# Nanobody mutations against a Paenibacillus peptidase A2 domain-containing protein

Target sequence, possibly a single domain of the protein: MKLNMIYGLPFVDAVFSHRGKEITVSNVLIDTGSATTLLSAEIALELGLEPELTDTIQTMRGVGGKEFVYEKNLDKLTLDSASILEYTIQIGDMDYGIHINAIIGTDFLTNAKIVVDLSELEIYVKVK

Starting nanobody: EVQLVESGGGLVQAGGSLRLSCVASGINTSGHTMAWYRQPPGNERDWVATISGSYTKYADSVKGRFTVSRDNAKNTLYLQMNSLEPEDTATYYCWDFRRNIWGQGTLVTVSS

This is the structural model for those sequences.
Amino acid sequence: MKLNMIYGLPFVDAVFSHRGKEITVSNVLIDTGSATTLLSAEIALELGLEPELTDTIQTMRGVGGKEFVYEKNLDKLTLDSASILEYTIQIGDMDYGIHINAIIGTDFLTNAKIVVDLSELEIYVKVK
Amino acid sequence: EVQLVESGGGLVQAGGSLRLSCVASGINTSGHTMAWYRQPPGNERDWVATISGSYTKYADSVKGRFTVSRDNAKNTLYLQMNSLEPEDTATYYCWDFRRNIWGQGTLVTVSS
């Protein structure tokens, strides 16, 4: 899968699936500096993943200070040829001055065995 | 000082309408995921509606009767409540999820 370099950052499309609804999300940042995978709350709401009082809530350090995210169990996350079922993601507002709809962190990249090749500007699933 | 202040509650006859406002101060809520909750007397807080970006979602019990919206220029979240029923009697709370801040609530009483 080819990387789209925007402002020097690697972006891809990924597919988020929940309860029979499937959204191909553009402007997904590949971020080896994030330990967690995040989805914008607007897209999560479209998938039926709104914040609830019983949700696990985590604190996130942003440039503008402390913000909150909620965790949901997503039915499936697909990146390139890799799919992971029953995947816990974090959900929050994503208005960082650049258009980011989701962030794929090292949690997913390692679990899905993704190679990020910045020399060829692509990602792929590692073949043994 | 960061605050959310709800207003617009009151006593209304069944079948009537009210518009609730939630005015934020000390914070710009543009782009924030926000929600309305309500607490009927003697009960737990129930979800009413959520707004994130241009997307909105409603509890089944209010769908088609209530509309959440916002005016970013006034830093205000609204809940338009139509066709009110006695079961809608509750204290209505505004929640800014992004900052995890609640308002103090505004009481709505719907009489038969």
């Amino acid at each position: 899968m080819k990387l789209n370099m925007i402002y020097g950052l690697p972006f891809v499309d990924a597919v988020f699936s929940h309860r029979g609804k499937e959204i191909t999300v553009s402007n997904v940042l590949i971020d080896t500096g994030s330990a967690t995978t995040l989805l914008s709350a607007e897209i999560a709401l479209e998938l039926g993943l709104e914040p609830e009082l019983t949700d696990t809530i985590q604190t996130m350090r942003g440039v503008g200070g402390k913000e909150f995210v909620y965790e949901k169990n997503l039915d499936k996350l697909t990146l390139d040829s890799a799919s992971i079922l029953e995947y816990t993601i974090q959900i929050g507002d994503m208005d960082y001055g650049i258009h980011i709809n989701a962030i794929i962190g090292t949690d997913f990249l390692t679990n899905a065995k993704i190679v990020v090749d910045l020399s060829e500007l692509e990602i792929y699933v590692k073949v043994k | 000082e960061v605050q959310l202040v709800e207003s617009g509650g009151g006593l209304v006859q069944a079948g009537g309408s009210l518009r609730l406002s939630c005015v934020a101060s000390g914070i710009n809520t543009s782009g924030h995921t926000m929600a309305w909750y309500r607490q009927p007397p003697g009960n737990e807080r129930d979800w009413v509606a959520t707004i994130s970006g241009s997307y909105t979602k409603y509890a089944d019990s209010v769908k088609g009767r209530f509309t959440v919206s916002r005016d970013n220029a006034k830093n205000t979240l609204y809940l338009q409540m139509n066709s009110l029923e006695p079961e809608d009697t509750a204290t209505y709370y505004c929640w800014d999820f992004r900052r995890n801040i609640w308002g103090q609530g505004t009481l709505v009483t719907v009489s038969s």

The site combined a helix bearing target A41, E42, L45 and E46, a loop with E50, P51 and L53, a strand through E67, F68, V69 and Y70, and the acidic loop residues D93 and D95. The nanobody's CDR2 lay against the helix, CDR1 reached D93, and CDR3 met the strand. Numbering is sequential along each chain and follows no antibody scheme.

Every structure and every effect on binding here was computed, not measured. Each design mutated the running best, initially the starting nanobody, and was compared with it.

## Design 1: T33K and S52N

With T33K and S52N, predicted binding was greatly reduced. In CDR1, T33 had packed against target P51 and hydrogen-bonded to D93, while S52 in CDR2 had rested on target A41 and E42, bonding to the E42 backbone. Both replacements were larger and may have crowded the interface, but the variant had no reliable pose, and this design could not separate their effects.

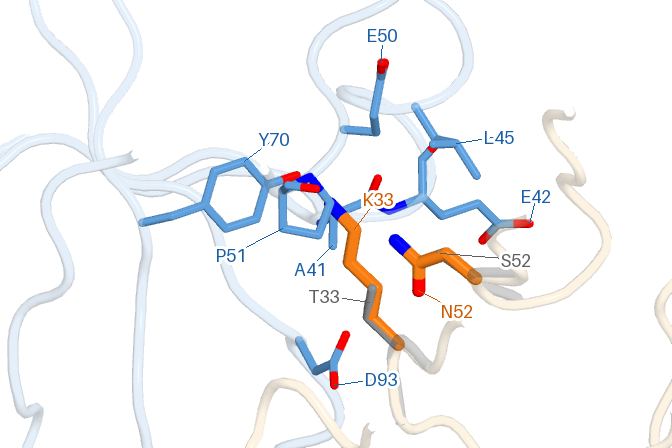
T33K and S52N laid onto the earlier pose near target A41, E42, P51 and D93, with old side chains gray, new ones orange and target residues blue. The close-ups each come from a single predicted structure, whose polar contacts are dashed; the discussion ignores those that don't recur across predictions.

## Design 2: S52F

S52F had a strongly negative predicted effect. The small serine had sat close against target A41 and E42, and the variant could not be placed with confidence. A rigid aromatic ring was probably too bulky for that space.

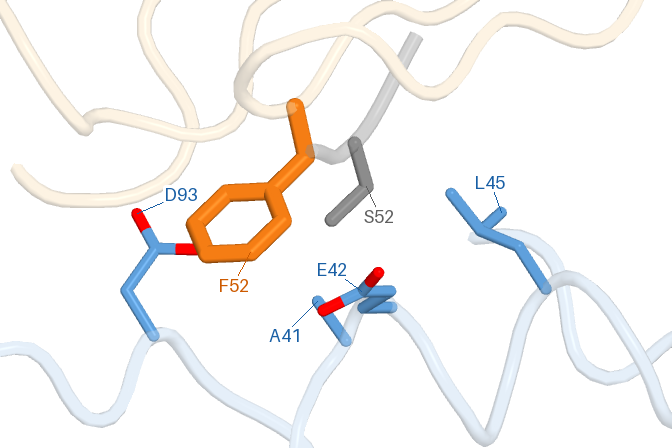
S52F beside target A41, E42, L45 and D93.

## Design 3: Y55F and R98D

Computed binding fell sharply with Y55F and R98D, leaving no trustworthy pose. Y55 in CDR2 had covered target L45 and E46, and R98 in CDR3 had formed salt bridges with target E67 and D95. Reversing a charge among acidic residues seemed more disruptive than removing a hydroxyl, although neither mutation was tested alone.

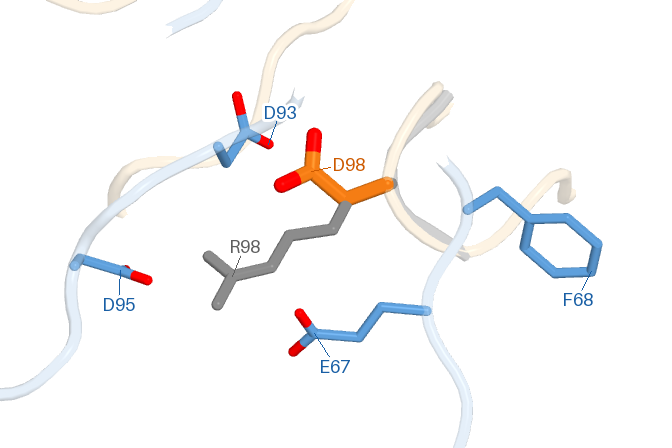
R98D laid onto the earlier pose, with target E67, F68, D93 and D95.

## Design 4: F97W

F97W reduced predicted binding. F97 in CDR3 had packed against target P51, I57, F68, V69 and Y70. Tryptophan kept P51 and Y70, hydrogen-bonding to the latter, but otherwise traded those partners for A41, I91, G92 and D93. Nanobody T33, S52 and R98 each lost some packing, suggesting that the larger ring fitted at its neighbors' expense.

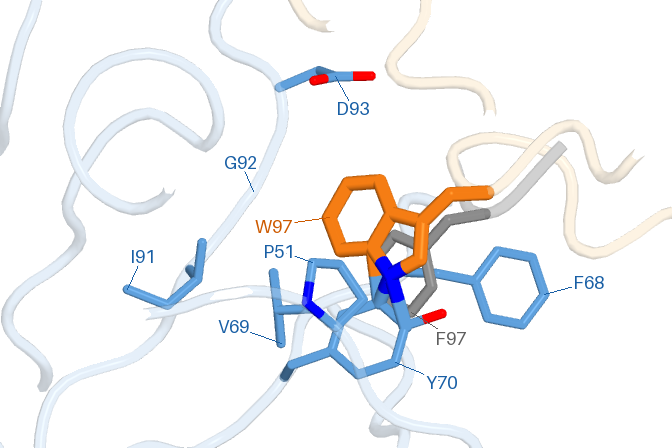
F97W among target P51, F68, V69, Y70, I91, G92 and D93.

## Design 5: H32Y

For H32Y, the predicted effect was negative. The CDR1 histidine had only grazed target D93, whereas tyrosine packed against D93 and D95 and hydrogen-bonded to D95. However, nanobody R98 lost its packing on D93, T33 on target P51, and W95 on target L53. The new contacts may not have repaid that disturbance.

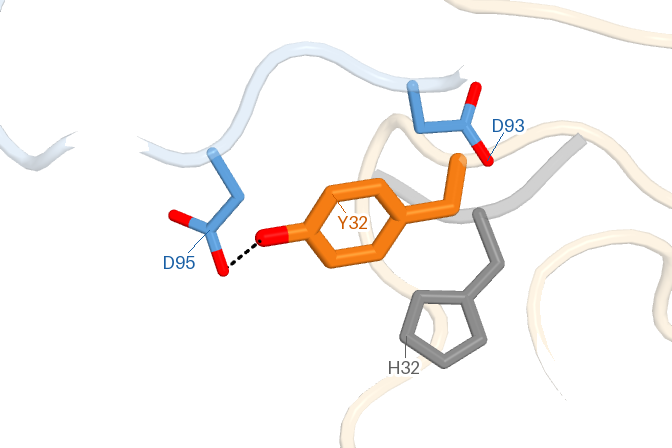
H32Y next to target D93 and D95.

## Design 6: T50D and S52D

Together, T50D and S52D greatly reduced predicted binding, and no dependable pose emerged. In CDR2, T50 had packed on target L45, and S52 on A41 and E42. Carboxylates are costly to bury and would plausibly be repelled by this acidic helix, though the share of each mutation was unknown.

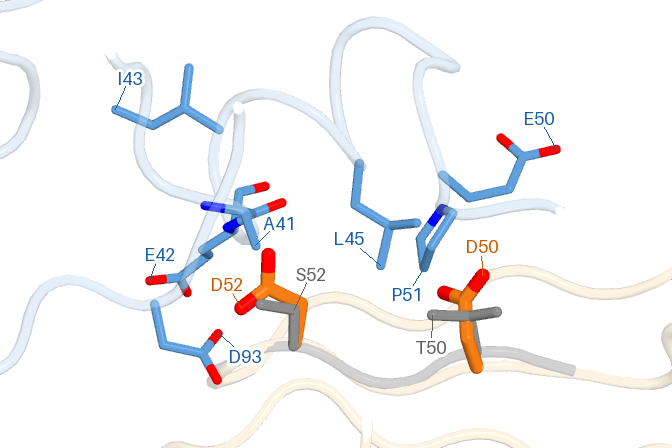
T50D and S52D laid onto the earlier pose, near target A41, E42, L45 and E50.

## Design 7: T33M

Computed binding went down with T33M. Methionine kept the packing on target P51 and the backbone hydrogen bond to D93, and it also reached A41, L45 and Y70. It lacked the hydroxyl through which threonine had bonded to D93, however, and nanobody F97 lost contact with P51. A short polar side chain apparently suited this spot better than extra hydrophobic reach.

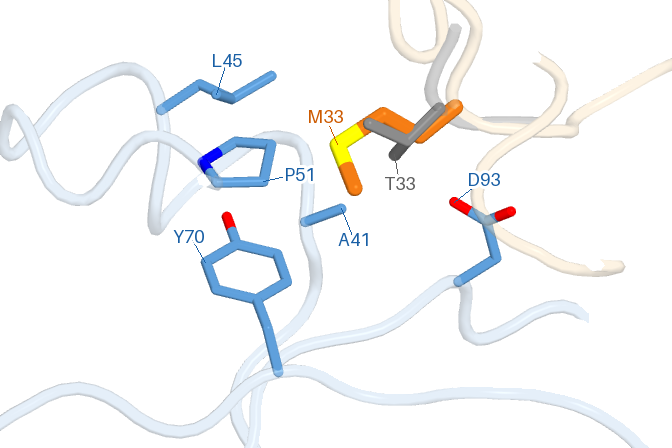
T33M with target A41, L45, P51, Y70 and D93.

## Design 8: G31D and S52R

The pairing of G31D and S52R lowered computed binding. Arginine gave up the serine's contacts with target A41 and E42 and formed salt bridges with D93 and D95, while nanobody S54 lost its hydrogen bonds to E42. In CDR1, where glycine had scarcely met target D93, the new aspartate sat near the like-charged D95. Either the repulsion or the loosened hold on the helix could have been responsible.

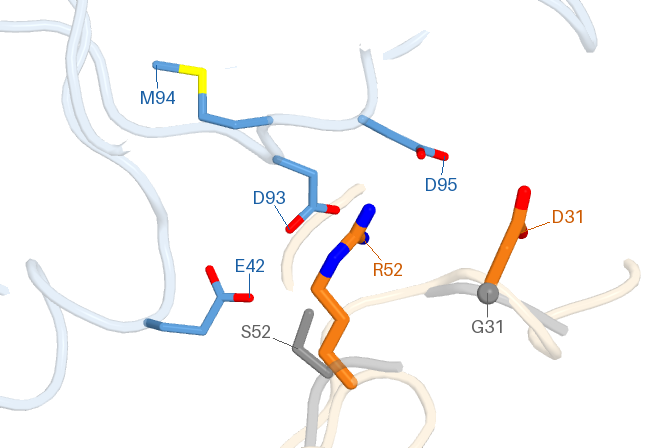
G31D and S52R near target E42, D93 and D95, with the old nanobody laid onto the new pose.

## Design 9: R98E

R98E alone had a large negative effect on predicted binding, and its pose was uncertain. Arginine had bridged target E67 and D95, packed against D93 and made a backbone hydrogen bond with F68. Glutamate could not form those salt bridges and was probably repelled by the same partners.

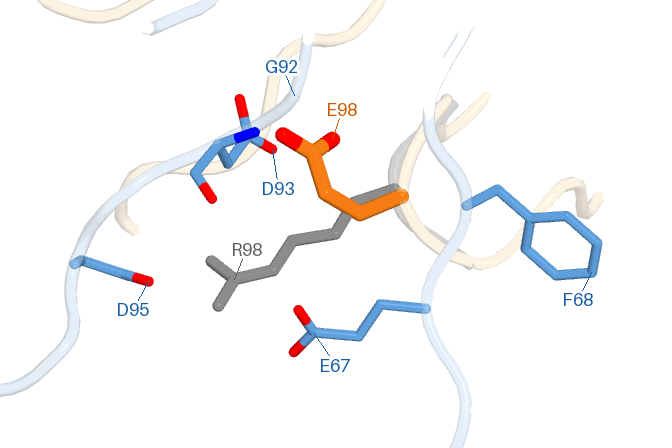
R98E laid onto the earlier pose, among target E67, F68, D93 and D95.

## Design 10: K57I and N100V

Predicted binding dropped steeply with K57I and N100V. K57 in CDR2 had packed on target L45 and formed a salt bridge with E50, and N100 in CDR3 had rested on target F68. Both became branched and hydrophobic, but without a credible pose the loss could not be traced to either.

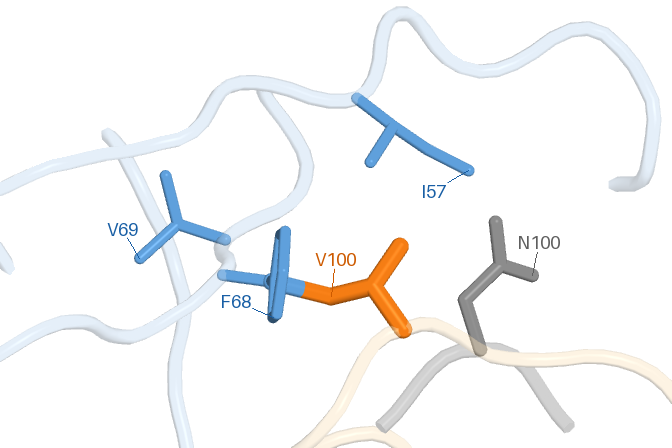
N100V beside target I57, F68 and V69.

## Design 11: S52N

On its own, S52N greatly reduced predicted binding and gave no reliable pose. Even a modestly larger polar group seemed unable to take the serine's place against target A41 and E42. This mutation was therefore enough to account for design 1, leaving the effect of T33K unknown.

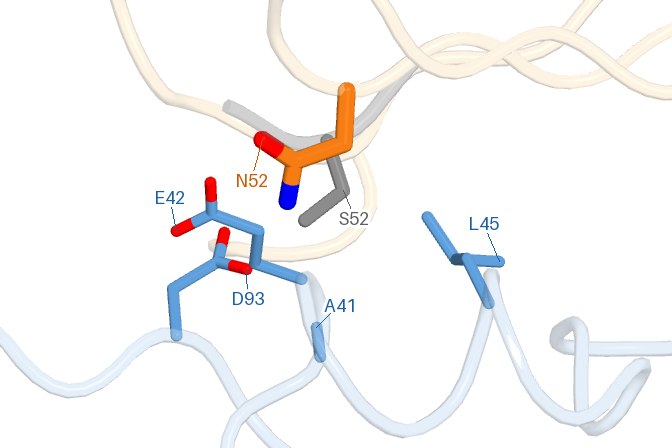
S52N near target A41, E42, L45 and D93.

## Design 12: Y55I

Y55I improved predicted binding and became the running best. Tyrosine had lain over target L45 and E46, whereas isoleucine packed on L45 and E42. A compact aliphatic side chain may have fitted the helix surface more closely. The gain came even though nanobody K57 lost its salt bridge with target E50, so that bridge appeared dispensable.

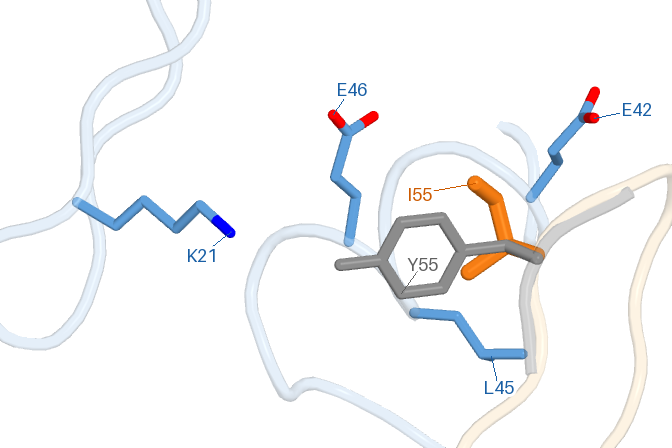
Y55I against target E42, L45 and E46, with K21 also shown.

## Design 13: R98N

Added to the Y55I nanobody, R98N sent computed binding far down, with no convincing pose. Neutral asparagine brought no repulsion, yet it lacked the length and charge that had linked arginine to target E67 and D95. Merely avoiding an acid at this position was evidently not enough.

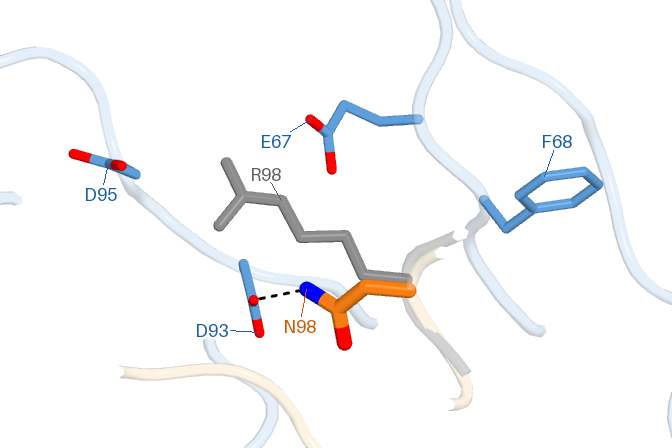
R98N with target E67, F68, D93 and D95.

## Design 14: R99G

The predicted effect of R99G was negative. This CDR3 arginine had hydrogen-bonded to the backbone of target G64 and K66 and formed a salt bridge with E67. Glycine only brushed target F68. Losing those polar links, and perhaps loosening the loop, was the likely cost.

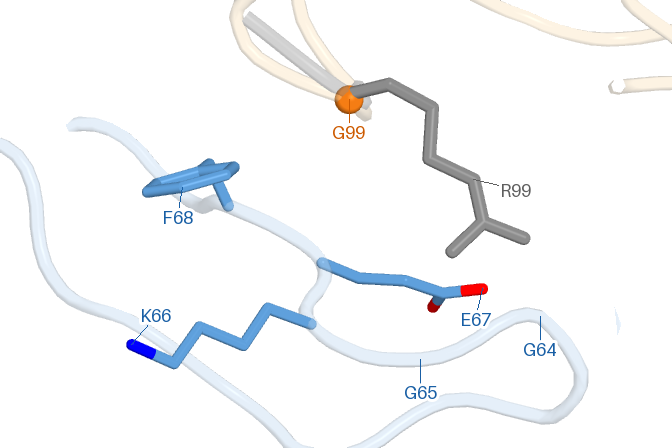
R99G beside the target stretch from G64 to F68.

## Design 15: S52A and R99K

Computed binding went up with S52A and R99K, and both joined Y55I in the running best. Alanine lost the serine's contacts with target E42, including the hydrogen bond, but kept its packing on A41 and L45. Lysine retained the salt bridge with target E67 and the bond to the G64 backbone, though not that to K66. Both preserved what seemed to matter, small size at 52 and positive charge at 99, but neither could be credited individually.

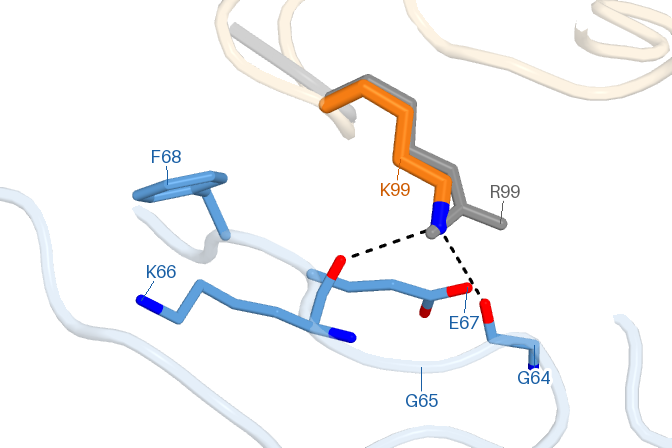
R99K alongside target G64, K66, E67 and F68.

## Design 16: F97L

F97L had a positive predicted effect and was carried into the running best. Leucine kept the packing on target V69 and Y70 while giving up P51, I57 and F68. Around it, nanobody W95 gained packing on P51, framework Y37 hydrogen-bonded to the P51 backbone, and framework R45 met target L53. Some contacts disappeared, including the salt bridge from nanobody K99 to target E67. Given the result with tryptophan, a smaller side chain may have let the surrounding surface settle better.

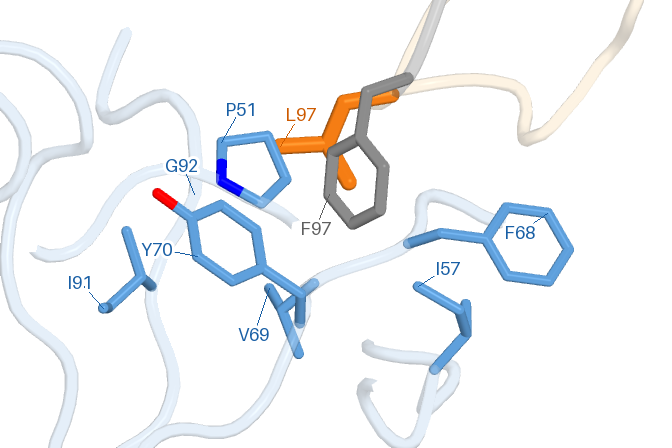
F97L with target P51, I57, F68, V69 and Y70.

## Design 17: A52K

With A52K, predicted binding was reduced. Alanine had packed on target A41 and L45; lysine touched A41 and E42 and formed salt bridges with D93 and D95. As with arginine in design 8, nanobody S54 lost its hydrogen bonds to target E42. Long basic side chains could apparently reach the aspartates, but only by disturbing CDR2's seat on the helix.

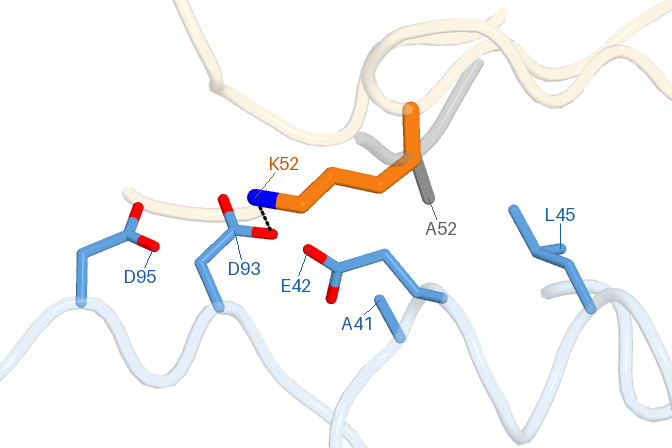
A52K among target A41, E42, L45, D93 and D95.

## The final nanobody: S52A, Y55I, F97L and R99K

Design 16 was the best overall, with a confidently modelled interface and predicted binding greatly improved over the start.

Final sequence: EVQLVESGGGLVQAGGSLRLSCVASGINTSGHTMAWYRQPPGNERDWVATIAGSITKYADSVKGRFTVSRDNAKNTLYLQMNSLEPEDTATYYCWDLRKNIWGQGTLVTVSS

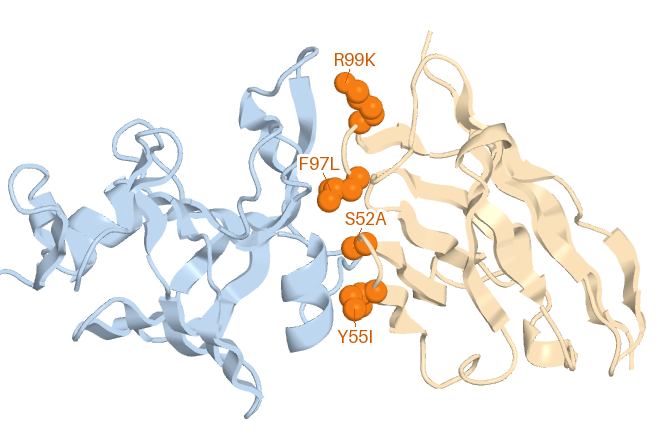
The final complex, with the target pale blue, the nanobody pale orange and the mutated side chains as orange spheres.

## What this target wants from a binder

The predictions favored arginine at nanobody position 98, facing target E67, D93 and D95; every design that replaced it fared far worse. They also favored a basic residue at 99 over glycine, and threonine at 33, bonded to target D93, over methionine.

Against the target helix, the models preferred alanine or serine at nanobody 52 and isoleucine at 55, with S54 hydrogen-bonded to target E42. Leucine at nanobody 97 served target V69 and Y70 better than either aromatic tried. Framework Y37, R45 and W102 covered target L53, although they were never varied.

The predictions argued against enlarging position 52, placing acids near the target's carboxylates, and adding bulk that gains contacts by displacing those of neighboring residues.